Researcher: The target is the mRNA interferase YafO from Gammaproteobacteria, possibly just one domain of it, and the binder is a nanobody.

Target sequence: MGVSVTVHKDVEFHEVAIVYAKLLEHWKRTALLPSVFGRDGQWEHNSRTLDSNIYKLHIRMPDEIPWEKYKPQIDRYSDNYLVYVQHWMDSKSFQVISIMSPKAHELAKTSFLTELERRAEEFHSI

Starting nanobody: QVQLVESGGGLVQAEGSLRLSCLVSGDTFSGAIAGWYRQAPGKQREFVARILTESNIKYADSVRGRFTISKDNSKKTLYLQMGSLQPEDTAVYYCRLLGSSEYWGQGTQVTVSS

Where is the site?

Modeller: It spans the target's helical residues E15, V16, V19, Y20, K22, L23 and H26, and its loop stretches P34 to V36 and P62 to P66. Numbering is sequential along each chain, with no antibody scheme. All the structures and binding outcomes here are computed, not measured.

Researcher: Each candidate is compared with the incumbent, the best design so far. How do N56H in CDR2 and G99T in CDR3 change binding?

Modeller: They erode predicted binding. The binder's N56 hydrogen-bonds to target E15, whereas histidine only rests against it. Position 99 grazes target V19, K22 and L23 either way. The binder's framework Y37 also loses its hydrogen bond to the target's E64 backbone. The lost bonds may explain the drop, but neither substitution is isolated.

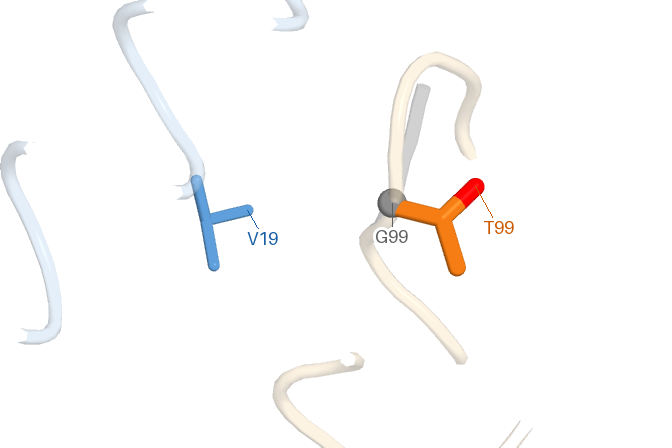
G99T near target V19, with the old side chain gray, the new one orange and target residues blue. In every panel, a dashed line is a polar contact in that particular model; the text follows the consensus of the predictions, so the two can differ.

Researcher: Is L52R in CDR2, with R96I in CDR3, harmful or helpful?

Modeller: Very harmful, the prediction suggests. In the incumbent, L52 lies against target E15 and R96 against target P66. The candidate has no reliable placement on the target, so I cannot describe new contacts or apportion blame.

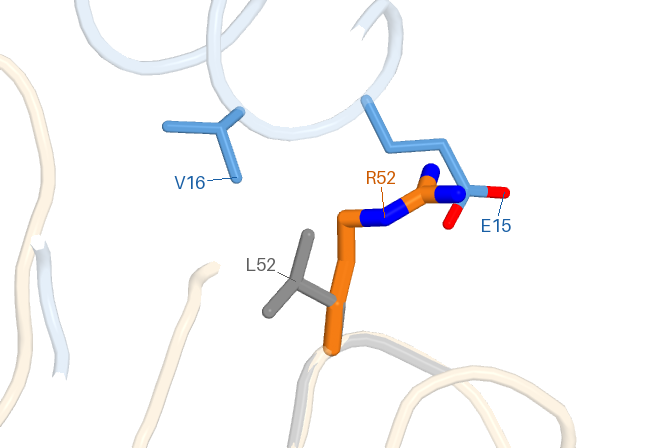
L52R laid onto the earlier design's pose, beside target E15 and V16.

Researcher: Would you tag I33V, in CDR1, as better, worse or a tie?

Modeller: A predicted tie. Valine is a carbon smaller but keeps isoleucine's nonpolar contacts with target V19 and P62, which probably explains it. The binder's L98 also settles against target V36, without evident benefit. The incumbent stays.

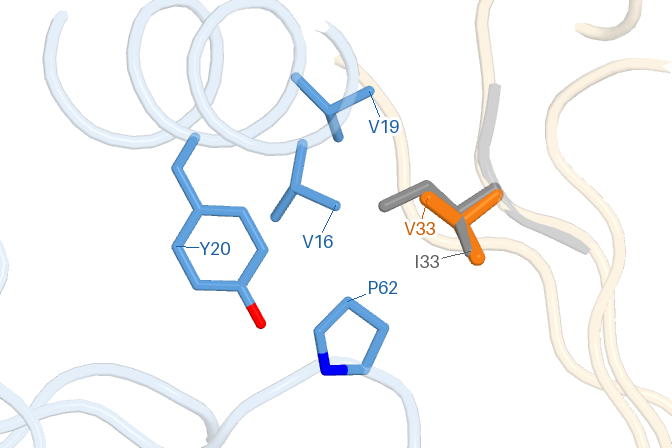
I33V among target V16, V19, Y20 and P62.

Researcher: How does binding shift, if at all, with K58E in CDR2?

Modeller: It shifts downward in the prediction. The binder's K58 lies along target D63 and forms a salt bridge with it. Glutamate puts a negative charge beside that acid, presumably turning attraction into repulsion. The bond from binder Y37 to the target's E64 backbone goes too.

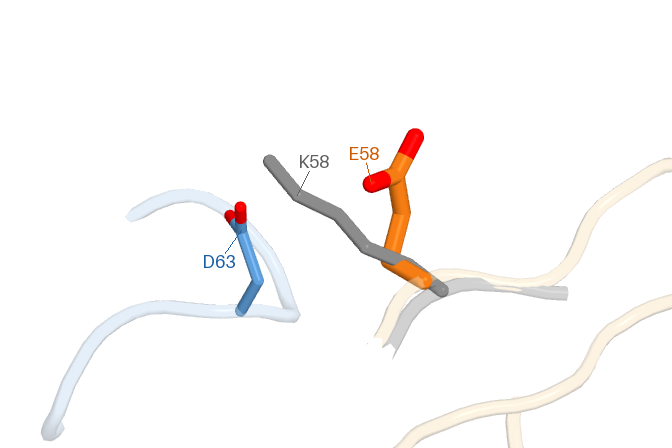
K58E beside target D63.

Researcher: Briefly, what does L98H in CDR3 do to binding?

Modeller: It sharply erodes predicted binding. The binder's leucine lightly touches target V19, Y20, L23 and P62, and with histidine no dependable pose emerges. That patch is largely hydrophobic, so I infer that a polar ring suits it poorly.

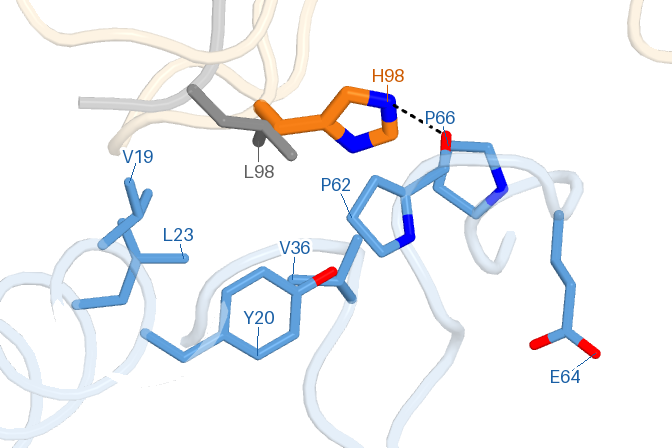
L98H amid target V19, Y20, L23, V36, P62, E64 and P66.

Researcher: Does T53S in CDR2, with S101A in CDR3, harm or help?

Modeller: Neither, going by the prediction. Before and after, binder position 53 just brushes target E15, and position 101 brushes target L23 and H26. These small side chains stay marginal in this candidate, and neither substitution is kept.

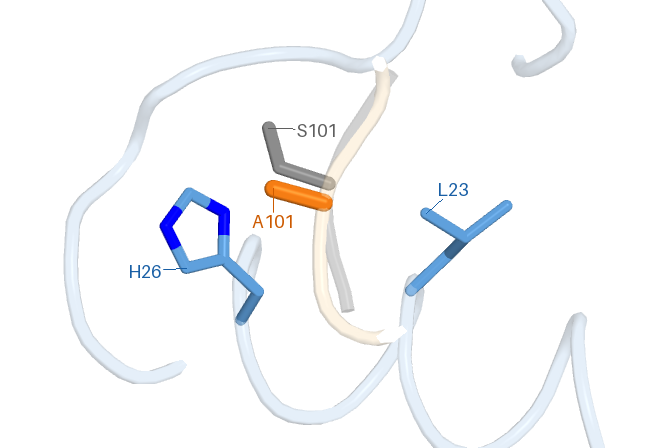
S101A near target L23 and H26.

Researcher: Better, worse or a tie for E102F in CDR3?

Modeller: Worse, as predicted. The binder's E102 sits against target P34 and S35, hydrogen-bonding to S35's side chain and backbone. Phenylalanine cannot make those bonds, though it touches both residues and reaches target E68 and K69.

The pose moves. Binder R50, L52 and N56 gain packing on target P62, V19 and E15, respectively. But binder Y37 loses its bonds to the target's P62 and E64 backbone, and binder W104 leaves target P66. The added packing seems not to repay those losses.

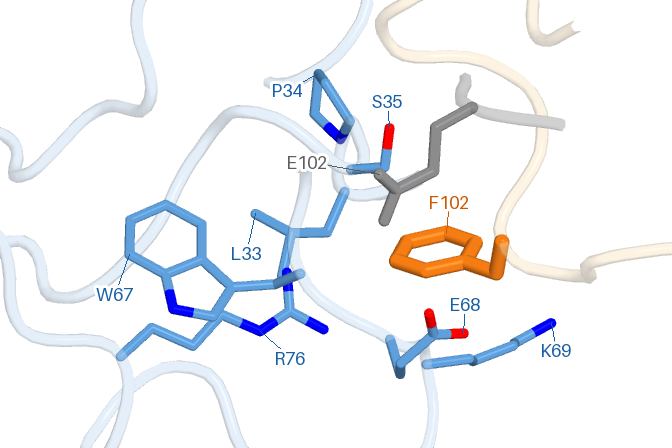
E102F with the old binder laid onto the new pose, near target L33, P34, S35, W67, E68, K69 and R76.

Researcher: Which way, if any, does binding move with N56K and K58N, both in CDR2?

Modeller: Steeply downward, in the model. Binder position 56 trades its hydrogen bond with target E15 for simple contact, with no salt bridge despite the new positive charge. Position 58 trades its salt bridge with target D63 for a neutral hydrogen bond. Either exchange could be costly, and their shares are unknown.

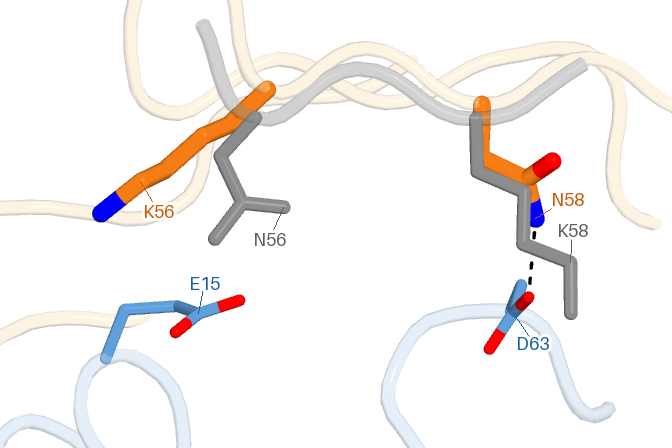
K58N and N56K with target D63 and E15.

Researcher: How does T53N in CDR2 change binding?

Modeller: It leaves predicted binding about as it is. The binder's threonine hardly reaches target E15, while asparagine hydrogen-bonds to it. A bond at an exposed edge may merely replace one to water. The incumbent stands.

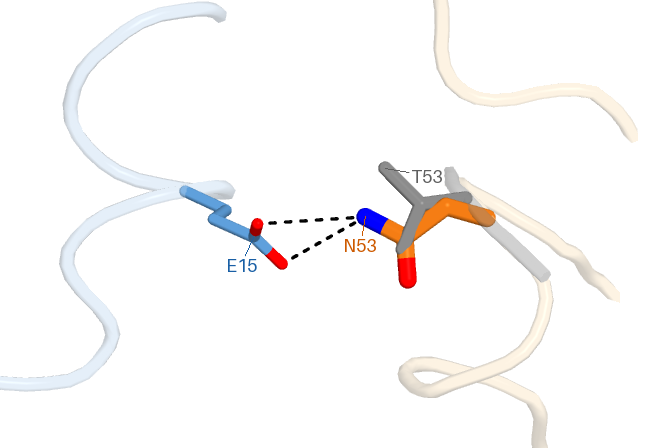
T53N beside target E15.

Researcher: Is I33L in CDR1 harmful or helpful?

Modeller: Strongly harmful, by the prediction. The binder's isoleucine touches target V19 and P62, but leucine keeps only P62, and binder Y37 loses its bond to the target's E64 backbone. Since valine is tolerated, shape probably matters here: valine and isoleucine branch at the beta carbon, leucine one carbon farther out.

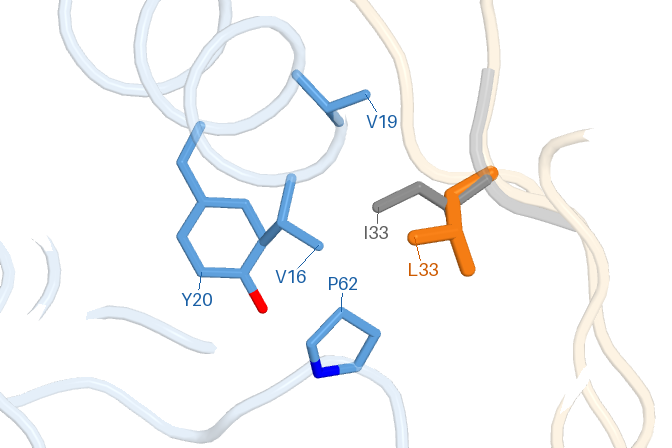
I33L among target V16, V19, Y20 and P62.

Researcher: How would you tag S100K in CDR3?

Modeller: Worse, in the model. Serine and lysine both skim target K22, L23 and H26, and binder R50 gains contact with target P62. Those contacts don't explain the decline, though a positive charge near the target's K22 may be unfavorable.

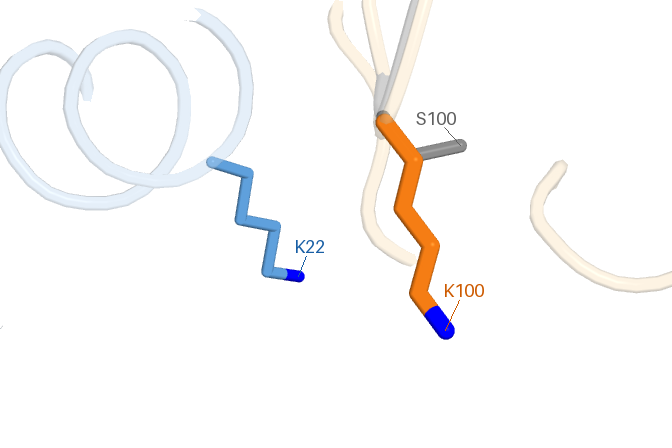
S100K near target K22.

Researcher: Does binding shift with G31D in CDR1 plus S100D in CDR3?

Modeller: It shifts upward in the prediction, and both substitutions enter the incumbent. Binder position 31 still grazes target V19 and K22, while position 100 grazes L23 and H26 but no longer K22. Elsewhere, binder R50 meets target P62, and binder R96 gives up target P66 for a hydrogen bond to the P62 backbone. Binder E102 loses its packing on target P34 and S35.

Extra negative charge may suit the surroundings of target K22, consistent with lysine's result at binder position 100. No salt bridge appears, however, and neither aspartate can be credited alone.

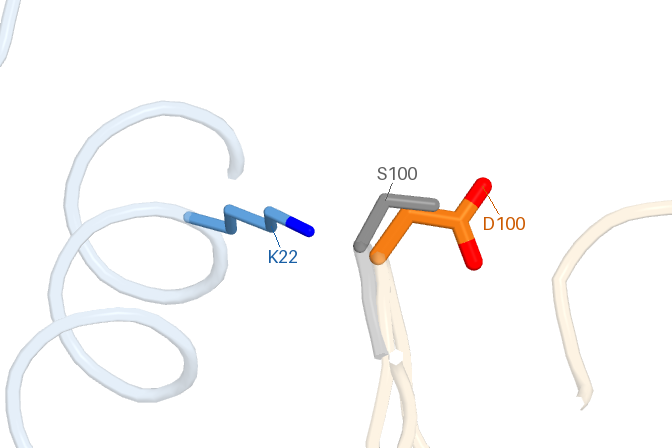
S100D near target K22.

Researcher: What does L98H do to binding on this incumbent?

Modeller: It greatly erodes predicted binding. The binder's leucine lightly touches target V19, Y20 and V36, and histidine also skims L23 and P62. Binder R96 swaps its bond to target P62 for contact with P66, and binder R50 leaves P62. Binder E102 gains contact with target P34 and a bond to the V36 backbone. With histidine faring badly in both backgrounds, this patch probably prefers a nonpolar partner.

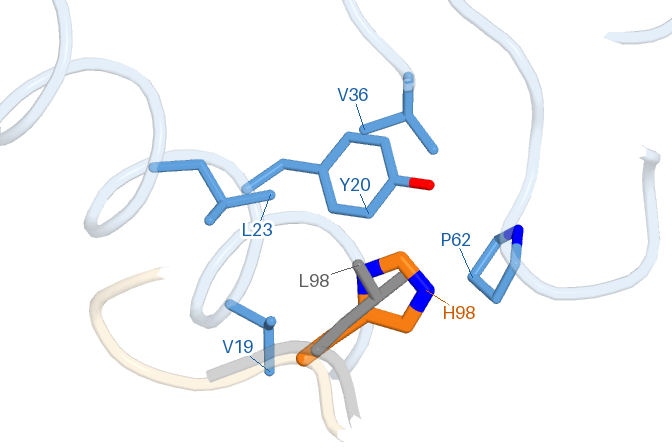
L98H amid target V19, Y20, L23, V36 and P62.

Researcher: Is L52I in CDR2 harmful or helpful?

Modeller: Helpful, the prediction suggests, so it is carried forward. Both side chains lie against target E15, so the contacts don't reveal why. Isoleucine's branching may fit the helix surface more snugly.

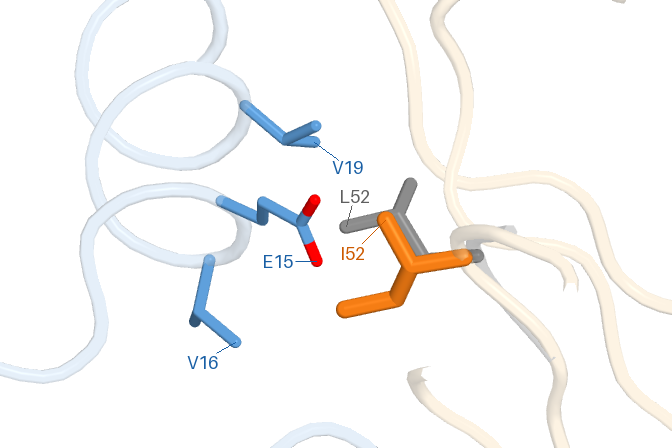
L52I beside target E15, V16 and V19.

Researcher: Better, worse or a tie for S101A alone?

Modeller: Better, as modelled, and it joins the incumbent. The binder's serine only brushes target L23 and H26, while alanine sits against H26. Dropping the hydroxyl may let the methyl group approach the ring. The earlier tie involved T53S and a different incumbent, so the benefit may depend on context.

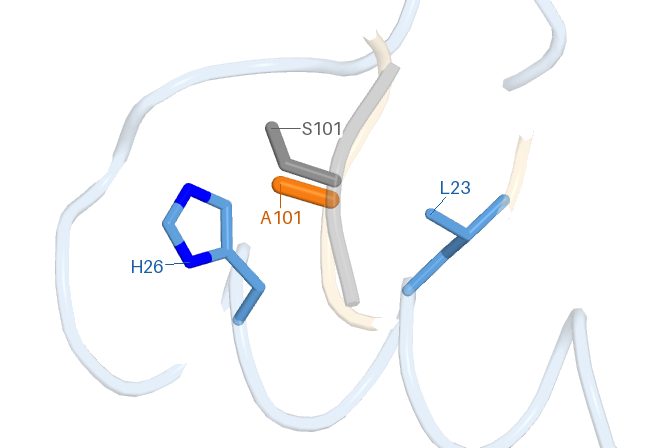
S101A near target L23 and H26.

Researcher: How does binding shift, if at all, with I52D in CDR2?

Modeller: It shifts far downward in the prediction. Aspartate keeps isoleucine's contact with target E15 but sets acid against acid, and binder E54 now crowds E15 too. Binder T53 gains a hydrogen bond to E15, but binder N56 loses its own, and binder R50 loses contact with target D63. Charge repulsion is the likely cause, and I52 stays.

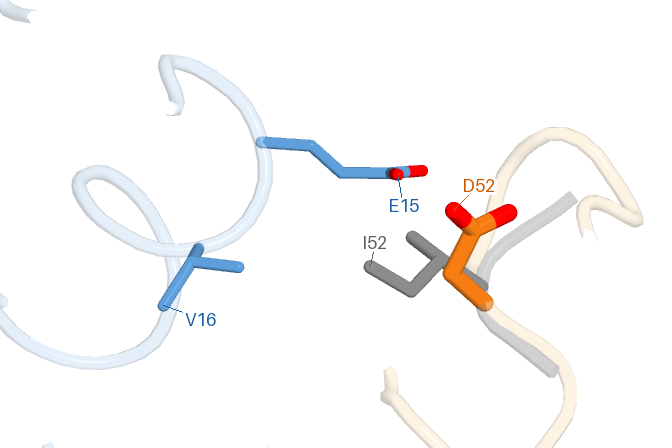
I52D beside target E15 and V16.

Researcher: Which design comes out best overall?

Modeller: The one carrying G31D, L52I, S100D and S101A. It is predicted to bind far better than the start, with a confidently modelled interface.

Final nanobody: QVQLVESGGGLVQAEGSLRLSCLVSGDTFSDAIAGWYRQAPGKQREFVARIITESNIKYADSVRGRFTISKDNSKKTLYLQMGSLQPEDTAVYYCRLLGDAEYWGQGTQVTVSS

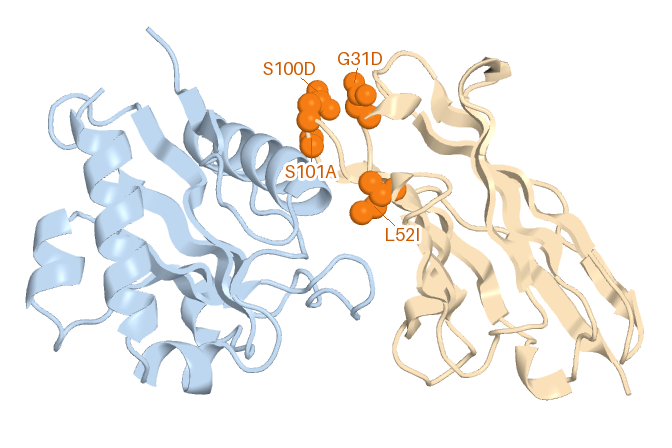
The whole final complex, target pale blue and binder pale orange, with side chains that differ from the start as orange spheres.

Researcher: What does this target want from a binder?

Modeller: Along the target's helical face, the predictions favor nonpolar side chains: beta-branched I33 on target V16, V19 and P62, L98 on target Y20 and L23, and small A101 on target H26. Target E15 suits the binder's I52 for packing and N56 for a hydrogen bond. The binder's paired aspartates at 31 and 100 are also favored.

At the target's loops, the predictions favor the binder's positive K58 at D63, flanked by F47 and R50. Binder Y37 and R96 bond to the target's P62 backbone, Y37 also to that of E64, and binder W104 covers target P66. Target S35 suits a hydrogen-bonding partner such as E102.

On the binder, they argue against acids at 52 or 58, leucine at 33, histidine at 98, lysine at 100 and phenylalanine at 102.